# Side-chain requirements for an antibody Fv against OstA

An antibody that binds across exposed β-strands must cover nonpolar side chains while leaving their polar and charged neighbours solvated or suitably paired. The site considered here, on the organic solvent tolerance protein OstA from Cyanobacteriota, posed this problem, mixing valine, leucine and proline with glutamine, arginine and aspartate. All structures and outcomes below were computed, and no affinity was measured.

Target sequence (possibly one domain of the protein): MPYGRFRFFATALAISCSAVAVATPTFPQQMGAQQNGNGQALSVRSDIQEADSKTGIVTARGNVVIVYPARQMQATATQAQYFSRERRIVLTGNAYVLQNGNSLRAETITYLVDEGRFIAVPNDNQQVESIYYITDQ

Starting Fv: VH: QITLKESGPTLVKPTQTLTLTCTFSGFSFSKDTVMLSWIRQPPGKALEWLASIWPGGNASYNPSLKSRLTVTKDTSKNQVVLTMTNMDPVDTATYYCARVYFLEFDYWGQGTLVTVSS VL: DIQMTQSPSSLSTSVGDRVTITCRASQDIGRTLAWYQQKPGKAPKLLIYDASKTQSGVASRFSGSGSGTDFTFTISSLQPEDVATYFCQQGLNMPWTFGQGTKLEIK

Backbone model:
């Protein structure tokens, strides 16, 4: 099964790419030996987790659930990859993010950890869906 | 080791405001990957999630009750406080404080029955 | 809101029997499902999380399976102390919602 698709940039062209950027991250808890002991970690459940020490890429595959309590965030996807050098999390396969009551659903959602920004890309010929609750504060 | 305990009035009159306090021990709310939640159960009925409070102090509320609910924390006292306004007899229920680990409620307080009647 | 529907609403069976309770979600929740036991007058107790994983300290006769919208909770051999109400909970979206419960009794 060829699951390492690194070409998803080449097809995101003609339609609009919607991004939702909200958040600041904080998390503890580990899955295996992935923490360096100096940052906040998010918690992950998945069927398989793999770490490539040469590239610094951690991959969670199958029924992925992510919880990030310090940012009021939870997410689900078929796969998640953490690119440790870029500090970037990529959720792939019917990705769903819930943050502080707001939701974002797309085929692929990228979370830029340092910026707290989400970038969502739909399937071909589809649009990204999100729900925001606007409060009268 | 991990404990949660609800305290507050057991009888409230209609239109009054209910204030319940959850006192917890055995874990660090600010350091651990947990949330604290208020959940109620009317006699003989299903559980209803009311609100959860995150380590940073923000709260998420059940949309059907959001206008009546406020949840705050006092980390120095290991307490979370629920305030629910304009109580009505239909709000009679056992109110639970529970810990959320990941996406499930792994530890519960014993609950406190709050009766709303004249 | 995601509705959680359990079946049956009540069940009466014998010690030693296999018990099966089902839970259906109104939309795909993946495996973000937990099962709880609530004995009369007591707080709920978490038994199963992530659809199929047994919480620490929970007897091995309790199990769960399923994903998507259809989930099953099983007691492999009913014991007297298992008299309780059992219910499911979805964790995908807020408001987090619970099934109405299945009351289990012994004949």
């Amino acid at each position: 099964m060829p699951y390492g698709r690194f070409r998803f940039f080449a097809t995101a062209l003609a339609i609009s790419c919607s991004a939702v950027a909200v958040a600041t991250p904080t998390f503890p808890q580990q899955m295996g030996a992935q923490q360096n002991g100096n940052g906040q970690a998010l918690s992950v459940r998945s069927d398989i987790q793999e770490a490539d020490s040469k590239t610094g890429i951690v991959t969670a595959r199958g029924n992925v659930v992510i919880v990030y309590p310090a940012r009021q965030m939870q997410a689900t996807a078929t796969q998640a990859q953490y690119f440790s050098r870029e500090r970037r999390i990529v959720l792939t396969g019917n990705a769903y993010v819930l943050q502080n009551g707001n939701s974002l659903r797309a085929e692929t959602i990228t979370y830029l950890v340092d910026e707290g920004r989400f970038i969502a890309v739909p399937n071909d010929n589809q649009q990204v869906e999100s729900i925001y609750y606007i409060t009268d504060q | 080791q991990i404990t949660l305990k609800e305290s507050g009035p057991t009888l409230v009159k209609p239109t009054q405001t209910l204030t319940l306090t959850c006192t917890f021990s055995g874990f660090s709310f600010s350091k651990d990957t947990v949330m604290l939640s208020w959940i109620r159960q009317p006699p003989g009925k299903a559980l209803e999630w009311l609100a959860s409070i995150w380590p940073g102090g923000n709260a998420s509320y059940n949309p059907s009750l959001k206008s009546r609910l406020t949840v705050t924390k006092d980390t120095s006292k290991n307490q979370v406080v629920l305030t629910m306004t304009n109580m009505d007899p239909v709000d009679t229920a056992t109110y639970y404080c529970a810990r959320v680990y990941f996406l499930e409620f792994d530890y519960w307080g014993q609950g406190t029955l709050v009766t709303v009647s004249s | 809101d995601i509705q959680m529907t359990q079946s049956p609403s009540s069940l009466s069976t014998s010690v030693g029997d296999r018990v099966t309770i089902t839970c259906r979600a109104s939309q795909d929740i993946g495996r973000t499902l937990a099962w709880y036991q609530q004995k009369p007058g007591k707080a709920p107790k978490l038994l199963i999380y992530d659809a199929s994983k047994t919480q620490s300290g929970v007897a091995s006769r309790f199990s769960g399976s399923g994903s998507g919208t259809d989930f099953t909770f099983t007691i492999s051999s009913l014991q007297p102390e298992d008299v309780a109400t059992y219910f499911c909970q979805q964790g995908l979206n807020m408001p987090w919602t619970f099934g109405q419960g299945t009351k289990l009794e012994i004949k």

Binder residues are marked VH or VL and numbered sequentially along each chain. Each trial made one substitution in the current lead, initially the starting Fv, and was compared with that lead.

## Hydrophobic contacts of CDR-L3, CDR-H2 and CDR-H3

In trial 1, VL L92->W gave a far poorer predicted binder and was discarded. The CDR-L3 leucine had rested against target Y96, with a backbone hydrogen bond to target Q74. The variant could not be placed reliably on the target, so its contacts were unknown. The indole may have been too bulky for this position.

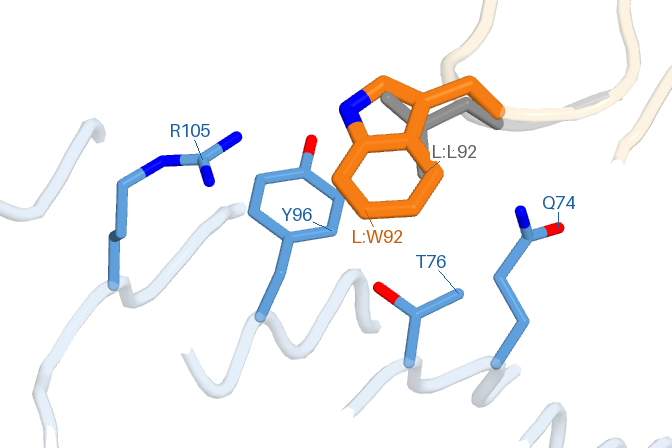
VL L92->W near target Q74, T76, Y96 and R105, with the old side chain gray, the new one orange and target residues blue. Each close-up shows one of several predicted models, with close polar atoms joined by dashes; the description keeps to bonds found in a majority of the models.

Trial 2, VH W54->L, also produced a far poorer predicted binder. In the current lead, this CDR-H2 tryptophan lay against target P69 and Q72, whereas the leucine variant had no dependable binding mode. Proline rings pack well on aromatic faces, and a smaller, branched side chain probably could not supply an equivalent surface. Tryptophan was retained.

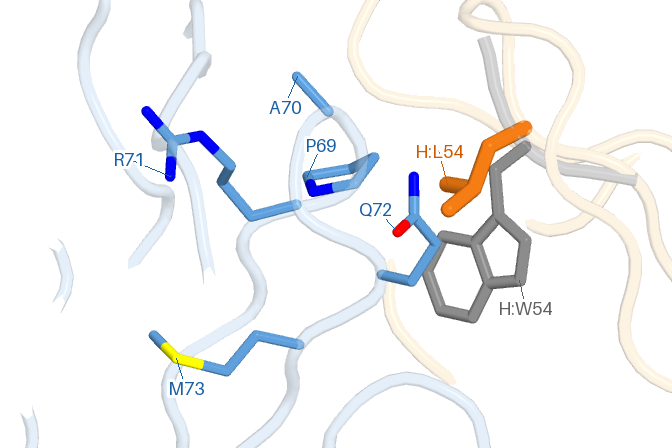
VH W54->L beside the target segment from P69 to M73.

With VH F102->R, trial 3 yielded a far poorer predicted binder, which was set aside. The CDR-H3 phenylalanine had covered a patch of strand formed by target S43, V44, R45, V65 and V67. No trustworthy complex emerged with arginine, which presumably matched the valines badly and brought positive charge close to target R45.

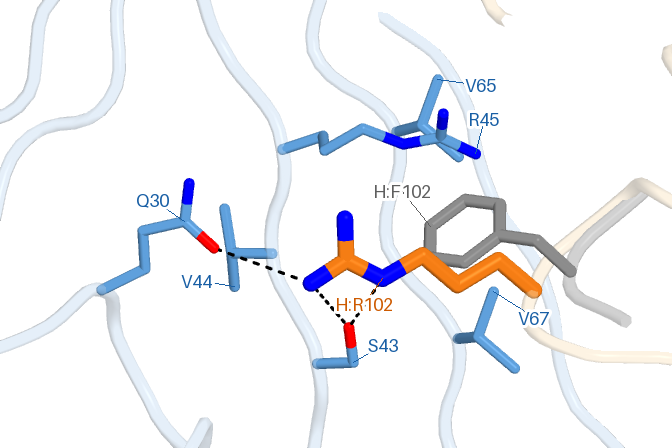
VH F102->R with target S43, V44, R45, V65 and V67.

VL L92->F, in trial 4, was a comparable predicted binder to the current lead. The Fv shifted, and the phenylalanine lay against target T76 in place of the leucine's contacts with target Y96 and Q74. Taken with trial 1, this suggested that repositioning could accommodate a phenyl ring but not the larger indole. Leucine stayed in the lead.

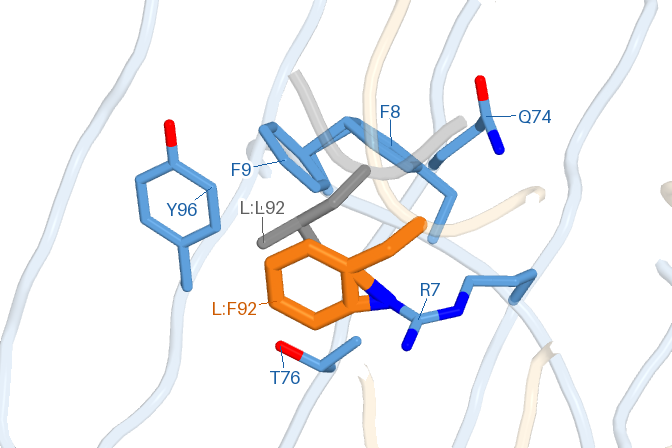
VL L92->F with target residues including Q74, T76 and Y96.

Trial 5 introduced VH L103->F, and the result was a far poorer predicted binder. This CDR-H3 leucine had fitted against target V65, V67 and Q74, sharing the valines with VH F102. The variant's placement was uncertain, but a second rigid ring may have crowded the patch. It was not kept.

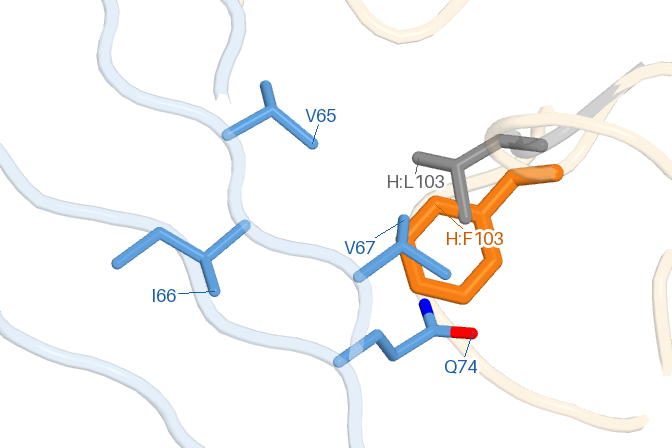
VH L103->F with target V65, I66, V67 and Q74.

In trial 6, VH L103->S likewise made the Fv a far poorer predicted binder and was dropped. No well-defined arrangement replaced the leucine's packing on target V65, V67 and Q74. Serine is small and polar, and probably left the valines poorly covered. The position thus appeared sensitive to both added and reduced bulk.

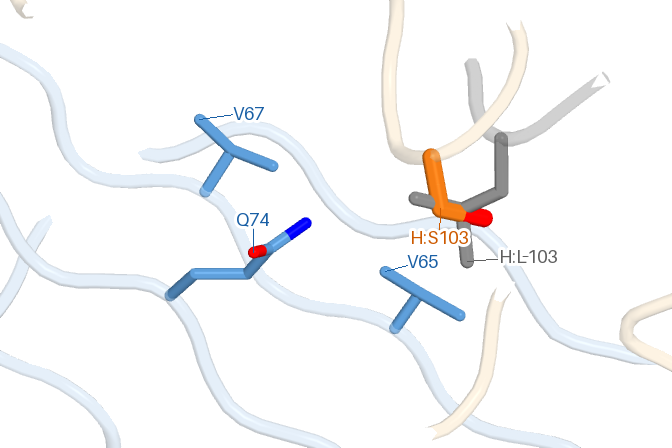
VH L103->S with target V65, V67 and Q74.

## Polar contacts and the adjoining nonpolar patches

Trial 7 reversed a CDR-L1 charge with VL R31->E, giving a far poorer predicted binder. The arginine had formed a salt bridge with target D47 and leaned on target N63. The glutamate variant had no reliably modelled interface, plausibly because an attraction had become a repulsion between carboxylates. The lead kept its arginine.

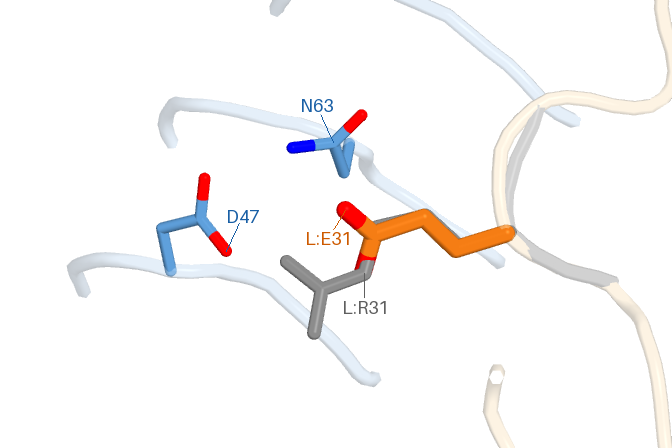
VL R31->E with target D47 and N63.

VH L103->P, tested in trial 8, was a far poorer predicted binder and went no further. Where leucine had met target V65, V67 and Q74, no contacts could be assigned with confidence. Proline has less reach, lacks a backbone NH and may have distorted CDR-H3. Every replacement tried here was consistent with a need for leucine's particular nonpolar shape.

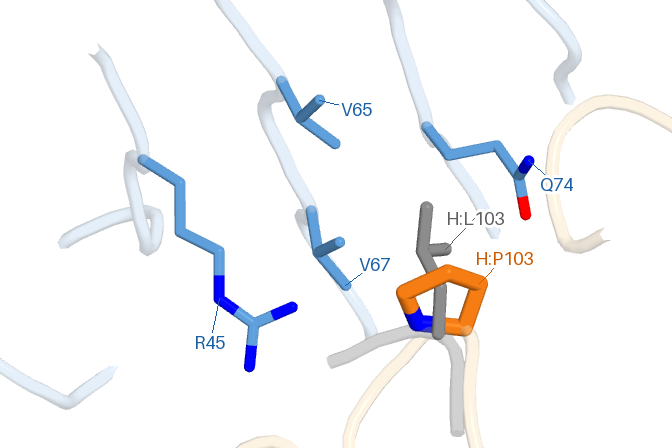
VH L103->P with target R45, V65, V67 and Q74.

In trial 9, VL N93->Y left the Fv about as good a predicted binder as before. The CDR-L3 asparagine had hydrogen-bonded to target Y96, while the tyrosine lay against target Y96 and R105 and hydrogen-bonded to the latter. As the Fv moved, VH T33 reached target S43, and VH W54 reached target V67 and Q74. However, VH L103 left target V67, and VL G91 and L92 lost their backbone hydrogen bonds to target Q74. Gains and losses apparently cancelled, and the substitution was not adopted.

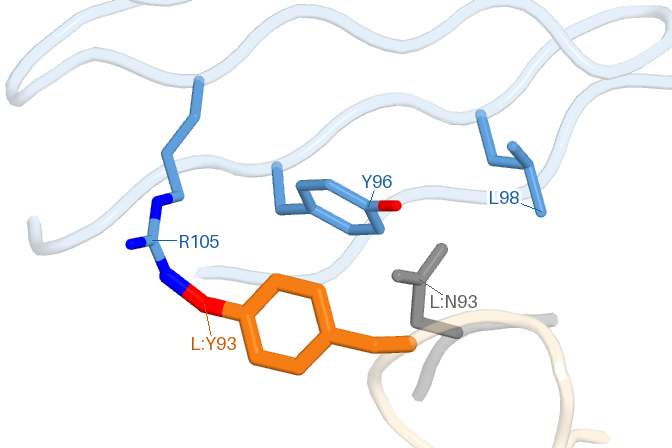
VL N93->Y with target Y96, L98 and R105.

Trial 10, VH F102->D, gave a far poorer predicted binder. The ring's broad contact with the target strands, including V44, V65 and V67, gave way to an unresolved binding mode. Although aspartate might in principle pair with target R45, both charges had now fared badly here, which pointed to lost nonpolar packing as the common cause. Phenylalanine remained.

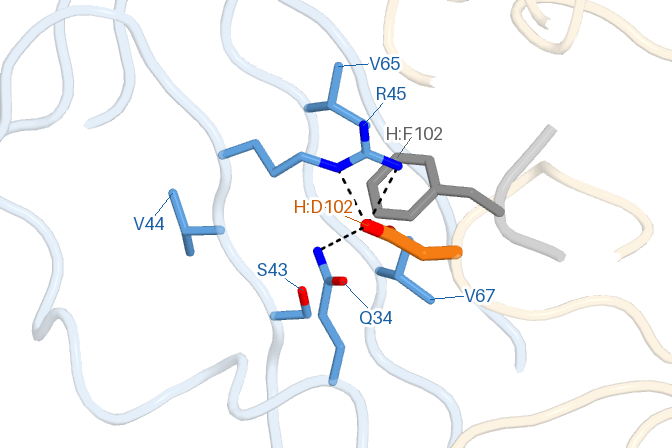
VH F102->D with target S43, V44, R45, V65 and V67.

The VH W54->K variant of trial 11 was a far poorer predicted binder, so the lead was unchanged. No credible pose showed what replaced the tryptophan's contacts with target P69 and Q72. Like leucine, lysine lacks a broad, flat face, and burying its charge may have added a further cost.

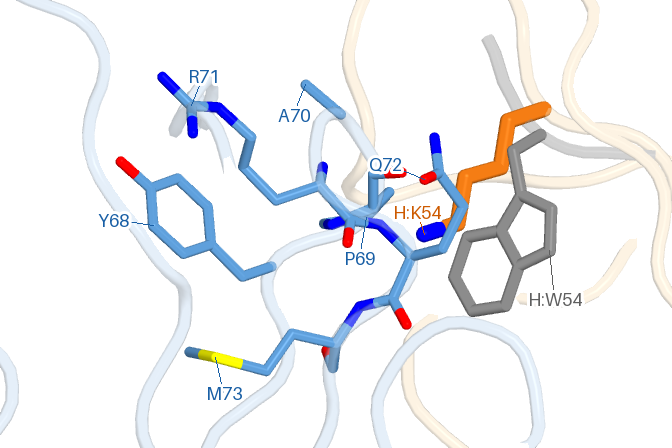
VH W54->K beside the target segment from Y68 to M73.

Trial 12 neutralised a CDR-H3 charge with VH E104->Q and gave a roughly equivalent predicted binder. The salt bridge to target R45 became a hydrogen bond. In the shifted complex, VH F102 added a backbone hydrogen bond to target R45, and VH T33 met target S43 and V67. Meanwhile, VH L103 lost target V67, and VL R31 lost target D47 and N63. A neutral polar partner therefore seemed adequate for target R45, although the new contacts may have compensated. The lead retained glutamate.

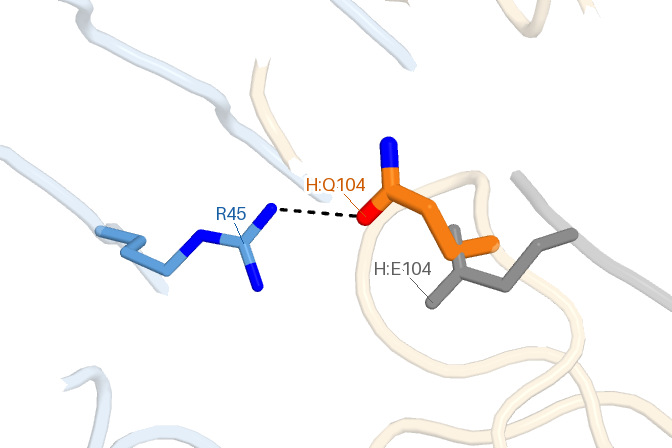
VH E104->Q with target R45.

## The periphery at CDR-H2, CDR-H1 and CDR-L1

In trial 13, VH S60->N produced a better predicted binder. The CDR-H2 serine had only grazed target N100, whereas asparagine sat against target G101 and hydrogen-bonded to its backbone. The Fv shifted, bringing VH W54 onto target Q74, L98 and N100 and away from target P69. VH L103 lost target V67, and VL G91 lost its backbone hydrogen bond to target Q74. The longer amide probably reached a partner that serine could not, though the repacking may also have contributed. This variant became the current lead.

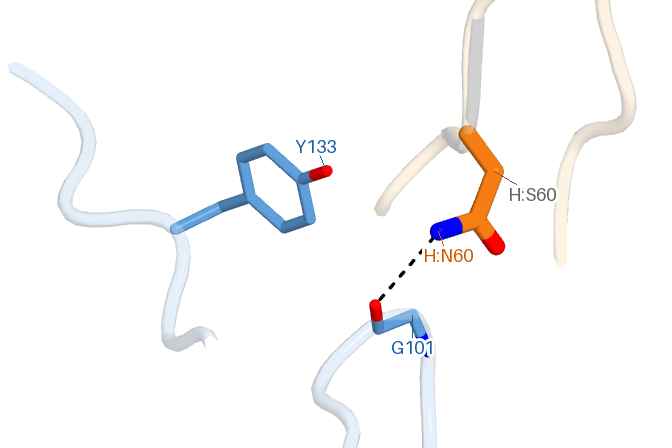
VH S60->N with target G101 and Y133, the earlier binder superposed on the new pose.

Trial 14 added VH S30->D, and this too was a better predicted binder. Neither serine nor aspartate at this CDR-H1 position touched the target consistently. The pose changed, with VH L103 replacing VH W54 against target Q74, but the contacts did not explain the improvement. The substitution was carried forward alongside VH N60.

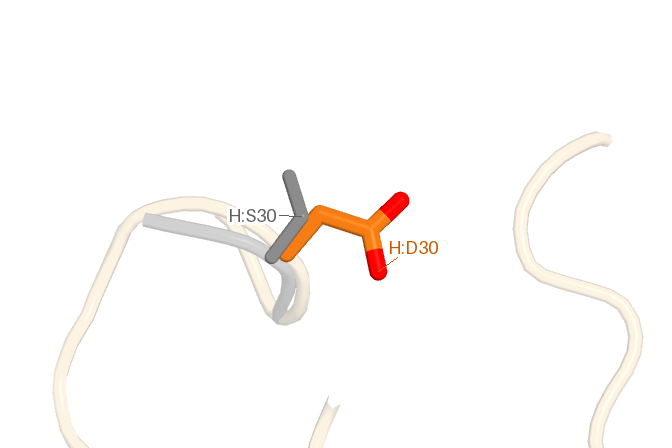
VH S30->D, the earlier binder superposed on the new pose, with no target residue close enough to be drawn.

VL G30->N, made on that lead in trial 15, resulted in a better predicted binder and was kept. The CDR-L1 glycine had made no persistent contact, and asparagine only brushed target T76 and N94. With the accompanying shift, however, nearby VL D28 gained a hydrogen bond to target N94 and a salt bridge with target R105. The benefit may have been indirect, with the loss of a flexible glycine favouring a loop shape that presented VL D28 to these partners.

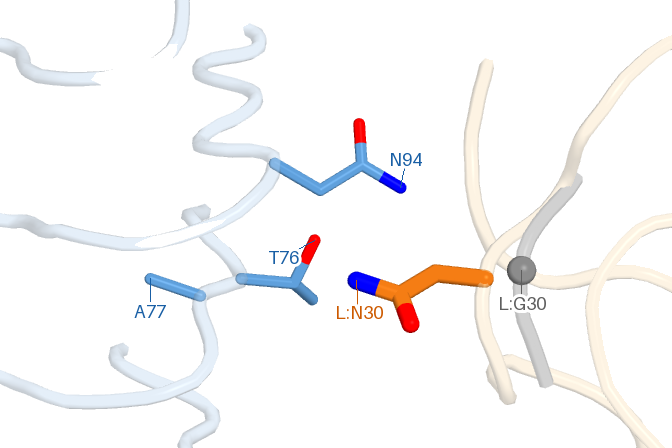
VL G30->N with target T76, A77 and N94.

## The interface as a whole

The best design overall combined VH S60->N, VH S30->D and VL G30->N. It was a far better predicted binder than the starting Fv, and its interface was modelled with confidence.

Final Fv: VH: QITLKESGPTLVKPTQTLTLTCTFSGFSFDKDTVMLSWIRQPPGKALEWLASIWPGGNANYNPSLKSRLTVTKDTSKNQVVLTMTNMDPVDTATYYCARVYFLEFDYWGQGTLVTVSS VL: DIQMTQSPSSLSTSVGDRVTITCRASQDINRTLAWYQQKPGKAPKLLIYDASKTQSGVASRFSGSGSGTDFTFTISSLQPEDVATYFCQQGLNMPWTFGQGTKLEIK

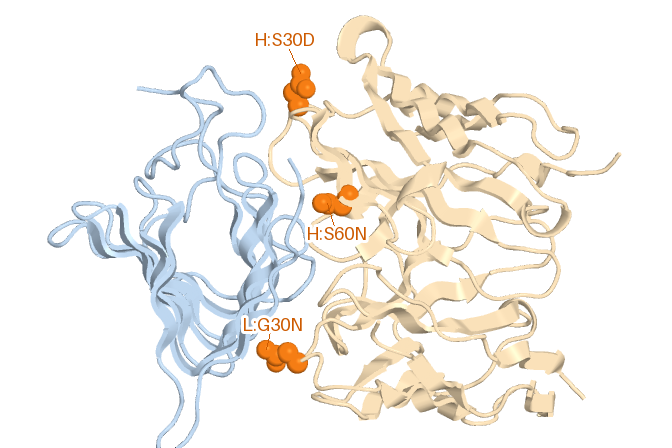
The whole final complex, with the target pale blue, the binder pale orange and side chains that differ from the start as orange spheres.

The predictions favoured a closely fitted hydrophobic centre. It comprised phenylalanine at VH 102 over target V44, V65 and V67, leucine at VH 103 against target V65 and Q74, and tryptophan at VH 54, which in the final model covered target V67, P69 and Q72. VL 92 accepted leucine or phenylalanine, and in the final complex VL G91 and L92 both made backbone hydrogen bonds to target Q74.

Around this centre, the models favoured complementary polar groups. In the final complex, VH E104 and VL D50 paired with target R45, VL D28 with target R105, and VL K53 with target D47. VL R31 now hydrogen-bonded to target N63, and VH N60 to target N100. Asparagine was preferred at VH 60 and VL 30, as was aspartate at VH 30 for reasons that remained unclear. Glutamine at VH 104 and tyrosine at VL 93 were tolerated without gain.

The predictions argued against a charge at VH 102, leucine or lysine at VH 54, phenylalanine, serine or proline at VH 103, tryptophan at VL 92, and glutamate at VL 31. They favoured preserving the central packing and adding small polar side chains at its rim.